Designing an antibody against a DUF4365 domain protein

The target is a DUF4365 domain-containing protein from Cyanophyceae: MDSNIQKEEFSYAYIYAIAATTGCAVQRTTTPLDRLGVDLIITGINNQDIIDFPLLYVQVKCTSRQVLTANSLRYPLSVKNYEELRIRDRYPPLILIVVIVPDQVNDWLNQSEAELCLKRCAYWISLAGKAPTQNQETIIVYIPRENIFTANVLKTMMQRITAGERL

The starting antibody Fv is: VH: EVQLVESGGGLVKPGGSLRLSCAASGYTLGVFEIHWVRQAPGKGLEWIGYINADEDLLHYNEKFKTRFTISVDKAKNSAYLQMNSLRAEDTAVYYCTREEYHNPKFDYWGQGTLVTVSS VL: DIQMTQSPSSLSASVGDRVTITCRASEDVLNFLAWYQQKPGKVPKLLIYDAKKLQTGVPSRFSGTGSGTDYTLTISSLQPEDVATYFCQQGLLFPETFGQGTKLEIK

Predicted starting complex, target first:
Amino acid sequence: MDSNIQKEEFSYAYIYAIAATTGCAVQRTTTPLDRLGVDLIITGINNQDIIDFPLLYVQVKCTSRQVLTANSLRYPLSVKNYEELRIRDRYPPLILIVVIVPDQVNDWLNQSEAELCLKRCAYWISLAGKAPTQNQETIIVYIPRENIFTANVLKTMMQRITAGERL
Amino acid sequence: EVQLVESGGGLVKPGGSLRLSCAASGYTLGVFEIHWVRQAPGKGLEWIGYINADEDLLHYNEKFKTRFTISVDKAKNSAYLQMNSLRAEDTAVYYCTREEYHNPKFDYWGQGTLVTVSS
Amino acid sequence: DIQMTQSPSSLSASVGDRVTITCRASEDVLNFLAWYQQKPGKVPKLLIYDAKKLQTGVPSRFSGTGSGTDYTLTISSLQPEDVATYFCQQGLLFPETFGQGTKLEIK
């Protein structure tokens, strides 16, 4: 398996694990959504309103590069993905998640009978409404380090989507 | 016109301290990062770190993190490099330069200020 | 840290010659690659950014090519005022890093 494809598959597993603990369903997209920069669809299950499930679109990146700074991730994003992510009035909303993994595949998982640890951390951002760029191929985006993608964060996102609020 | 002017260099003994200043004019500190870069005599360029006043972004090359501090004073449109516990190998010309957030390039450089660390 | 290695470390060429200087990064820098000119006793001056884009006010004889880990600065017709040391720089990851420099002289 190509190492970039392996990172991609692991990052989906990372997000699945988090979403599963929140009662959200997760689907991988097919064409044409894939072509629009949507890698995953996360659906919130609402026991009180089965028909009106909140939807979250996710674009996923995985990197072993040293993108962390003191306060943010400094992440190089293609201009194509930036333009997809910055659309202001998209419904369902589309966010970027960056999953950071160690350099060596053997360090991505740490397992014992007591626990399975998926290394290292996922960070999220909404670029909705951000300004266009003059860059031709790649743009640096800054993701706050406080934006850790957790089960509680996902629950809050689903509540905001249900309320018609921006993320 | 955009200008960056460094000051505060000079001769200092090992173990001493200096504070370098970078006065910016022709633009307001904000969307651009201020970086410090040094060049030892006859050597190449070495990145020290940066600060962005608008978003409070700050990062150091690990080599300098324990001895050097970068700060900004928005009222004076100026950035600073505080250097402590100076050593002979810190002898260099120190430049401030600016970089755009989204598309890294050092488009304007100050004239540099010489720091000499000698007994 | 991303290491930047320039080649050659020095070179001599005649006025009118095509000059090429190469820069190799230890990992892909995604075209976040800049070239600087430093004339003797002067401060660095930006020539090329985004691997290929010419900075405003820089003569068109300067050009940049490359991608991934391998980048090249070309001077299509060397002029006497081009005597300088040339540096490449990656801006993708912190610490930002520079090549060791290429000293260019006229024969």

The site comprises the target's strand residues S72, R74, P76 and T138 to Y142, with loop residues R65 to V67, T69 and N135 to E137. Antibody residues carry a VH or VL label and are numbered sequentially along each chain; unlabelled residues are the target's. All structures and binding changes here are computed predictions, not observations.

Each round modifies the baseline, the best design so far. At first this is the starting Fv, which the model cannot place reliably on the target.

What does VL L30E, in CDR-L1, do? It is expected to hurt binding. Neither the leucine nor the charged glutamate version has a reliable pose, so contacts cannot say why.

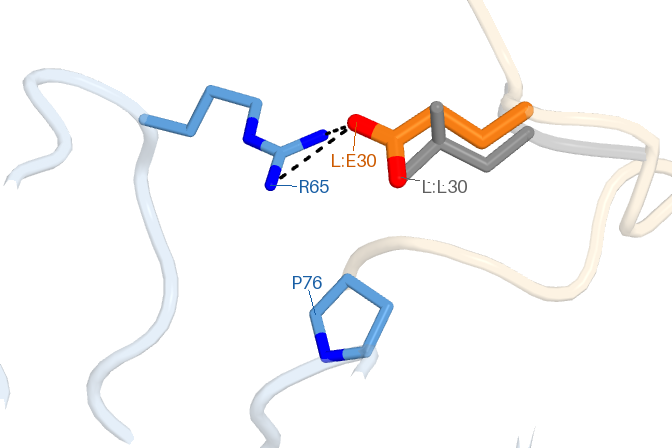
VL L30E near R65 and P76, with the old side chain gray, the new one orange and target residues blue. Only one of the repeated predictions is pictured each time, with dashes for its possible hydrogen bonds; a bond that most other predictions lack is treated as absent in the text.

How does VL G91R, in CDR-L3, fare? The model predicts diminished binding. A long, positive side chain replaces glycine, but the complex stays uncertain and offers no explanation.

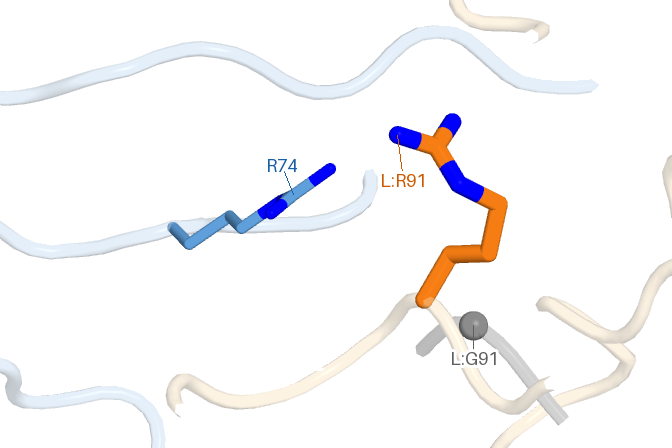
VL G91R with the target's R74.

What about VH H102D, in CDR-H3? This change is also expected to hurt. Aspartate brings a negative charge to the loop, with no dependable structure before or after to interpret.

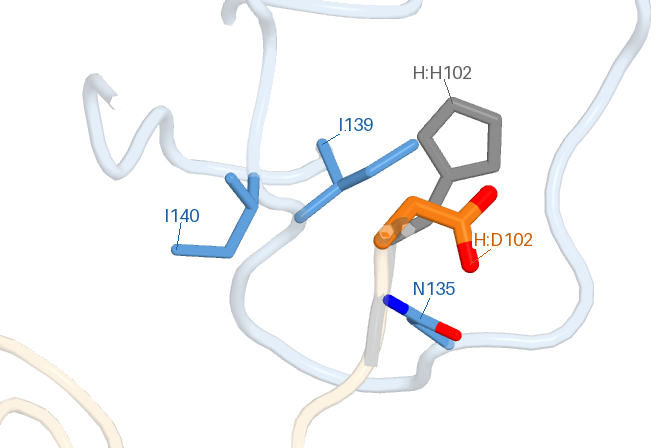
VH H102D with N135, I139 and I140.

What follows from VL E96F, in CDR-L3? It is predicted to boost binding and becomes the baseline. A credible pose emerges, with the phenylalanine lying against R74. Glutamate might seem the natural partner for arginine, but an aromatic face can also pair with its flat, charged end, and is probably easier to bury.

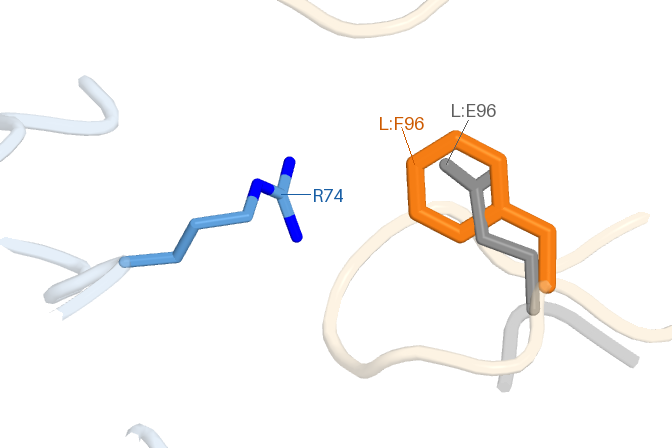
VL E96F with R74.

How does the design respond to VH L57G, in CDR-H2? Predicted binding falls sharply. The leucine rests against Y142, and with glycine the pose is no longer reliable. Lost nonpolar contact and a more flexible loop may both contribute.

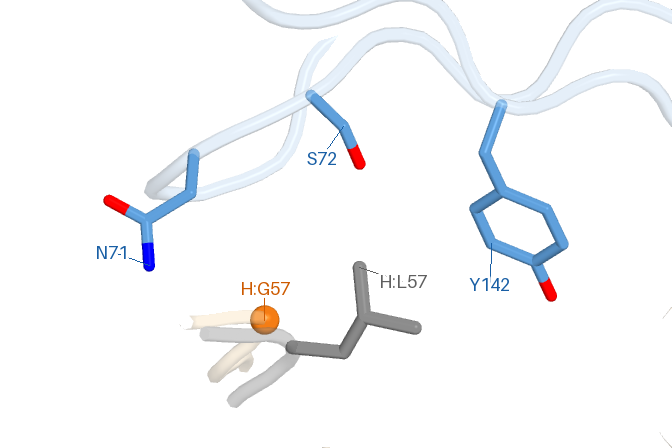
VH L57G with N71, S72 and Y142.

What happens when VH D56Q, VL N31Y and VL L93F come together? The set is expected to hurt greatly. In the baseline, VH D56 has a backbone hydrogen bond to N71, VL N31 hydrogen-bonds to E137, and VL L93 grazes Q66, V67 and R74. All three replacements are larger and the pose becomes uncertain, but no single change can be blamed.

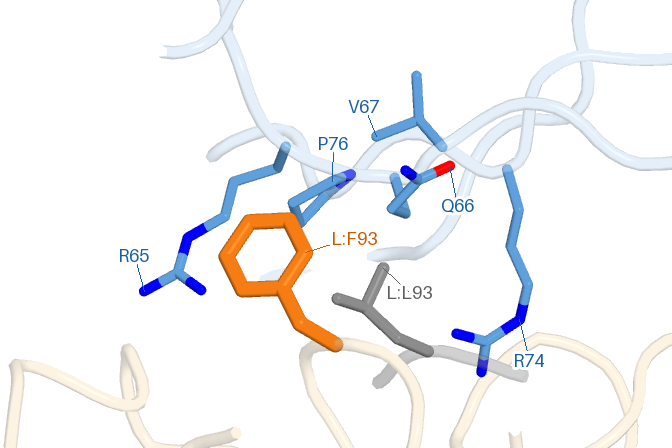
VL L93F with R65, Q66, V67, R74 and P76.

What is the effect of VL L30G? It is predicted to diminish binding severely. The leucine sits against R65 and P76, and glycine leaves no convincing complex. Together with the glutamate result, this suggests that a nonpolar side chain suits the spot.

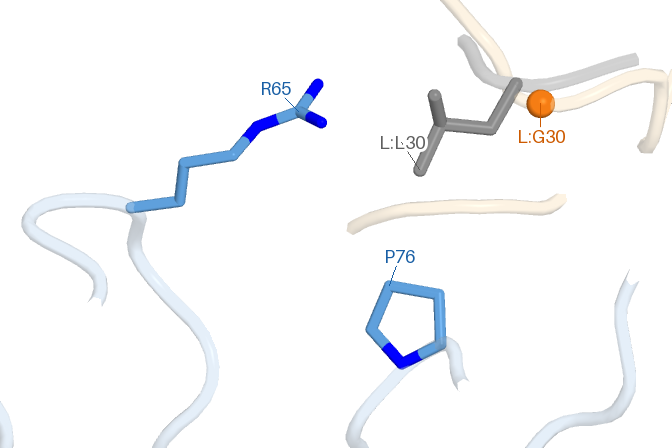
VL L30G with R65 and P76.

And VL F32L, also in CDR-L1? A large boost in binding is predicted, and the change is carried forward. Phenylalanine contacts P76, T138, I139 and I140, whereas leucine keeps only T138. The ring may have crowded the strand, although the contacts alone do not explain the gain.

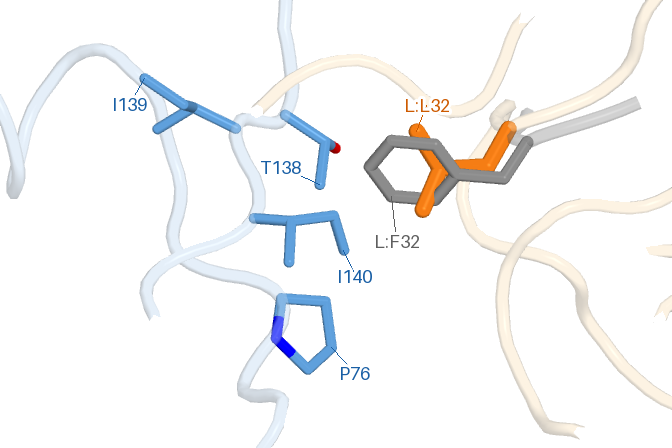
VL F32L with P76, T138, I139 and I140.

Where does VL G91V lead? It is expected to hurt. Valine retains glycine's backbone hydrogen bond to R74 and adds no contact, so the cause is unclear.

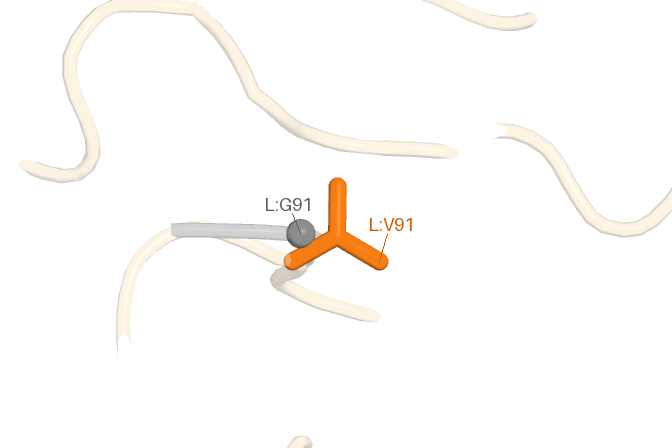
VL G91V, with no target residue close enough to be drawn.

What of VL G91W at the same position? The model expects it to hurt badly. The pose that held the backbone bond to R74 is lost, plausibly because there is too little room for tryptophan.

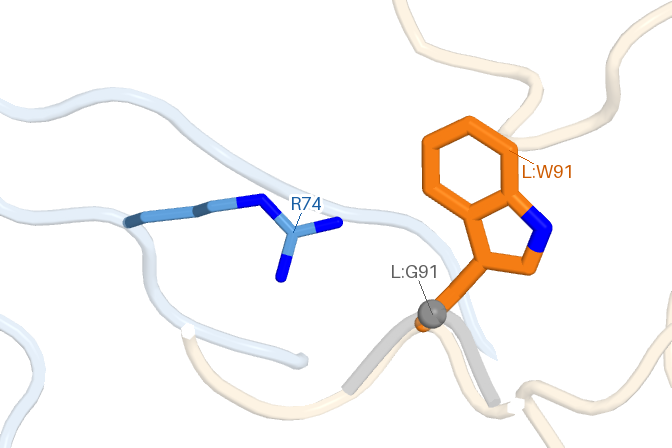
VL G91W with R74.

How does VH H102Q compare with the baseline? It is expected to help, and it is kept. Like histidine, glutamine makes a backbone hydrogen bond to N135, lies against I139, and bonds to the backbone of I140 through both its main chain and its side chain. It also packs against I140. A flexible, neutral amide may fit this strand edge better than a ring or the short, charged aspartate.

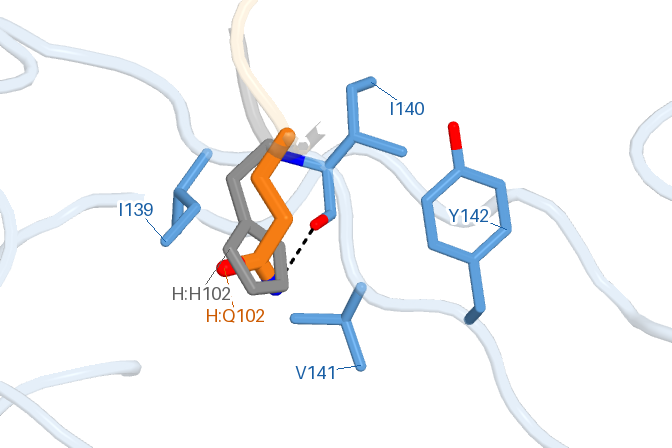
VH H102Q with I139, I140, V141 and Y142.

What do VL G91N, F94Y and F96H do jointly in CDR-L3? Predicted binding is essentially unchanged, so the baseline stands. VL N91 keeps the backbone bond to R74. VL Y94 still contacts T69 and R74 and adds a hydrogen bond to R74, but VL H96 only brushes the arginine that phenylalanine covered.

Elsewhere, VH Y101 gains a backbone bond to Y142, VL L30 trades its backbone bond to T138 for contact with R65, and VL L93 loses its packing there. Gains and losses may cancel.

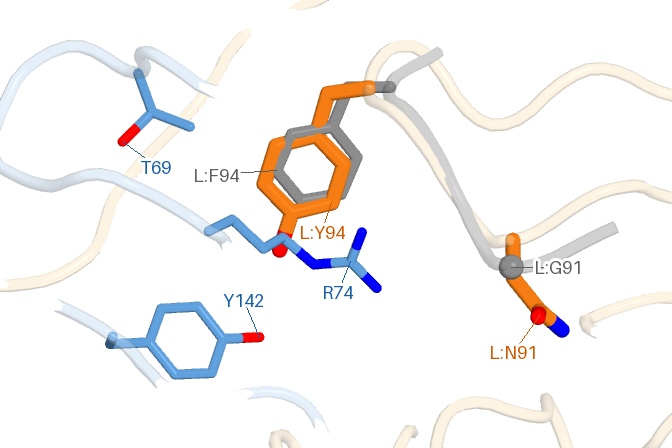
VL F94Y and G91N with T69, R74 and Y142.

What comes of VL K53Y, in CDR-L2? It is expected to make little difference and is set aside. Lysine skims Q136, while tyrosine lies against Q136 and E137 and hydrogen-bonds to E137. VL L30 gains contact with R65, but its backbone bond to T138 disappears, as does the VL N31 bond to E137. The new contacts seem to replace old ones.

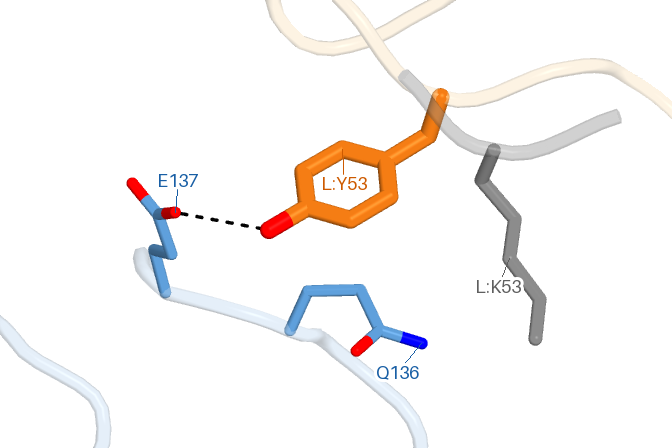
VL K53Y with Q136 and E137.

How does VL D28Y, in CDR-L1, turn out? It is predicted to diminish binding. Both residues hardly reach R65, and VL L92 loses its packing against that arginine. Removing a nearby negative charge may add to the cost.

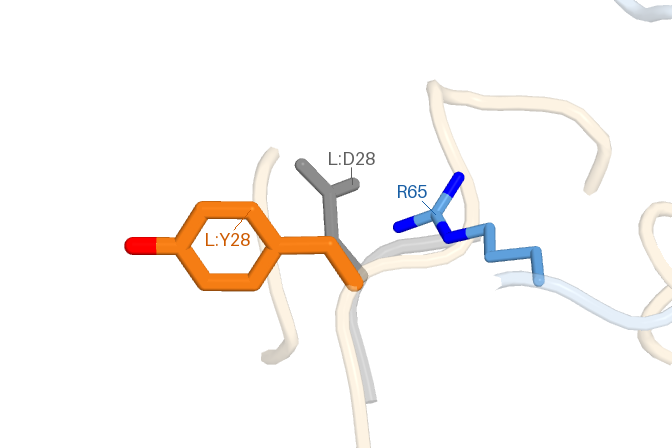
VL D28Y with R65.

What if VL K53Y, G91V and F94Y are combined? Together they are predicted to boost binding, and all three enter the baseline. VL Y53 again engages Q136 and E137, VL V91 keeps the backbone bond to R74, and VL Y94 rests on T69 and R74 as phenylalanine did. VL L30 gains R65 but loses P76 and its bond to T138, while VH D56 loses its bond to N71.

Alone, VL K53Y was predicted to be neutral and VL G91V harmful, and VL F94Y has not been tested singly. The credit therefore goes to the combination, whose contacts give no clear reason for it.

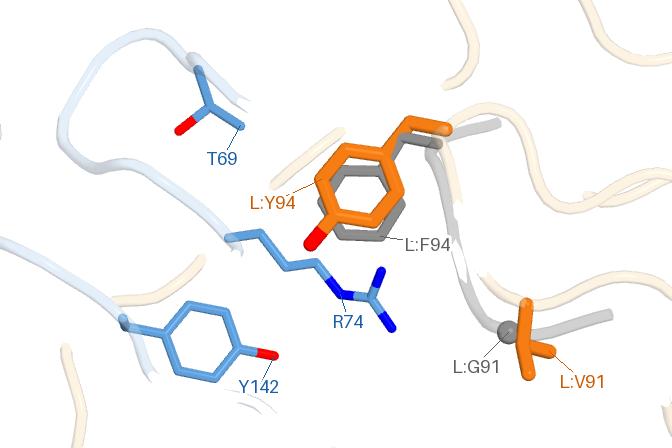
VL F94Y and G91V with T69, R74 and Y142.

What does VH N103R bring to CDR-H3? No real change in binding is predicted, and asparagine stays. Arginine still lies against N135, but the hydrogen bond moves from N135 to Q136, and framework residue VL Y49 also gains a bond to Q136. This polar loop appears to accept either arrangement.

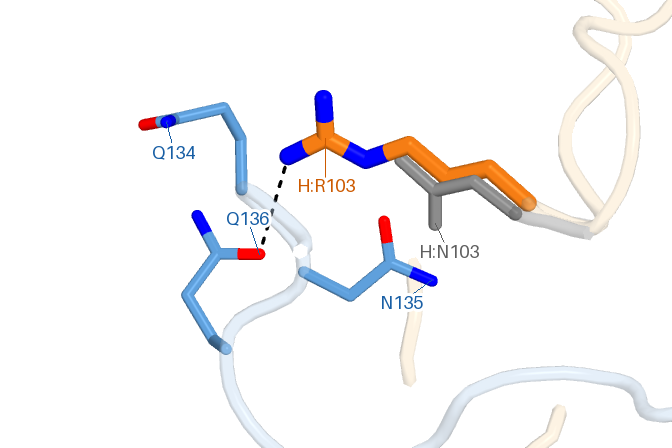
VH N103R with Q134, N135 and Q136.

What results from VH Y101M, VH Q102N and VL V91R together? They are expected to hurt binding greatly. The baseline has VH Y101 against Y142, VH Q102 bonded to N135 and I140, and VL V91 bonded to R74; the variant has no trustworthy pose. Losing the ring, shortening the amide's reach or placing arginine near R74 could each matter, and this round cannot separate them.

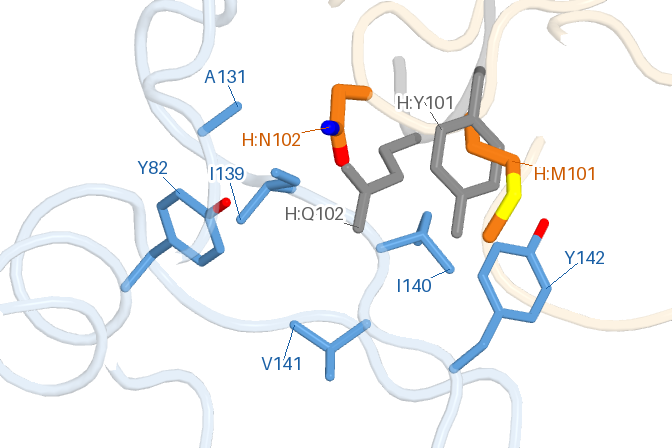
VH Q102N and Y101M with Y82, A131 and I139 to Y142.

The best design carries VH H102Q and VL F32L, K53Y, G91V, F94Y and E96F. It has a confidently modelled interface and is predicted to bind far better than the start: VH: EVQLVESGGGLVKPGGSLRLSCAASGYTLGVFEIHWVRQAPGKGLEWIGYINADEDLLHYNEKFKTRFTISVDKAKNSAYLQMNSLRAEDTAVYYCTREEYQNPKFDYWGQGTLVTVSS VL: DIQMTQSPSSLSASVGDRVTITCRASEDVLNLLAWYQQKPGKVPKLLIYDAKYLQTGVPSRFSGTGSGTDYTLTISSLQPEDVATYFCQQVLLYPFTFGQGTKLEIK

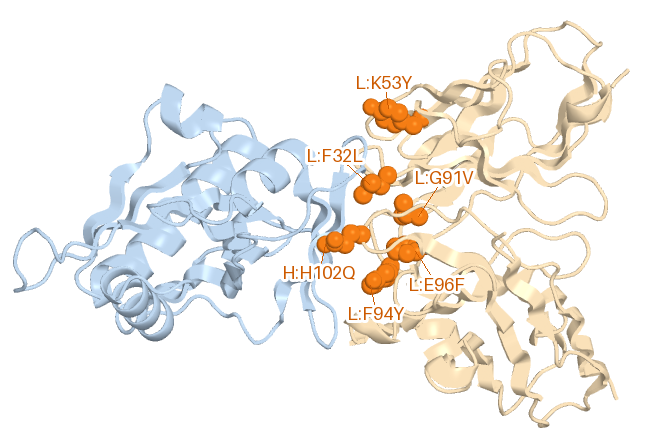
The final complex, with the target pale blue, the antibody pale orange and side chains that differ from the start as orange spheres.

What does this target want from a binder? Around R74, the predictions favor aromatic side chains, phenylalanine at VL 96 and, within the combination tested, tyrosine at VL 94, supported by backbone hydrogen bonds from VL 91 and 92. Along T138 to Y142, they favor leucine over phenylalanine at VL 32, glutamine at VH 102 to bond with the I140 backbone, and leucine at VH 57 beside Y142, which VH Y101 also contacts. Leucine is preferred at VL 30, near R65. The N135 to E137 loop takes polar partners, including a salt bridge from VL K52 to E137, and tolerates alternatives at VL 53 and VH 103.

The predictions argue against glycine at VH 57 or VL 30, acidic residues at VL 30, VL 96 or VH 102, tyrosine at VL 28, and arginine or tryptophan at VL 91, where even valine is favored only alongside other changes.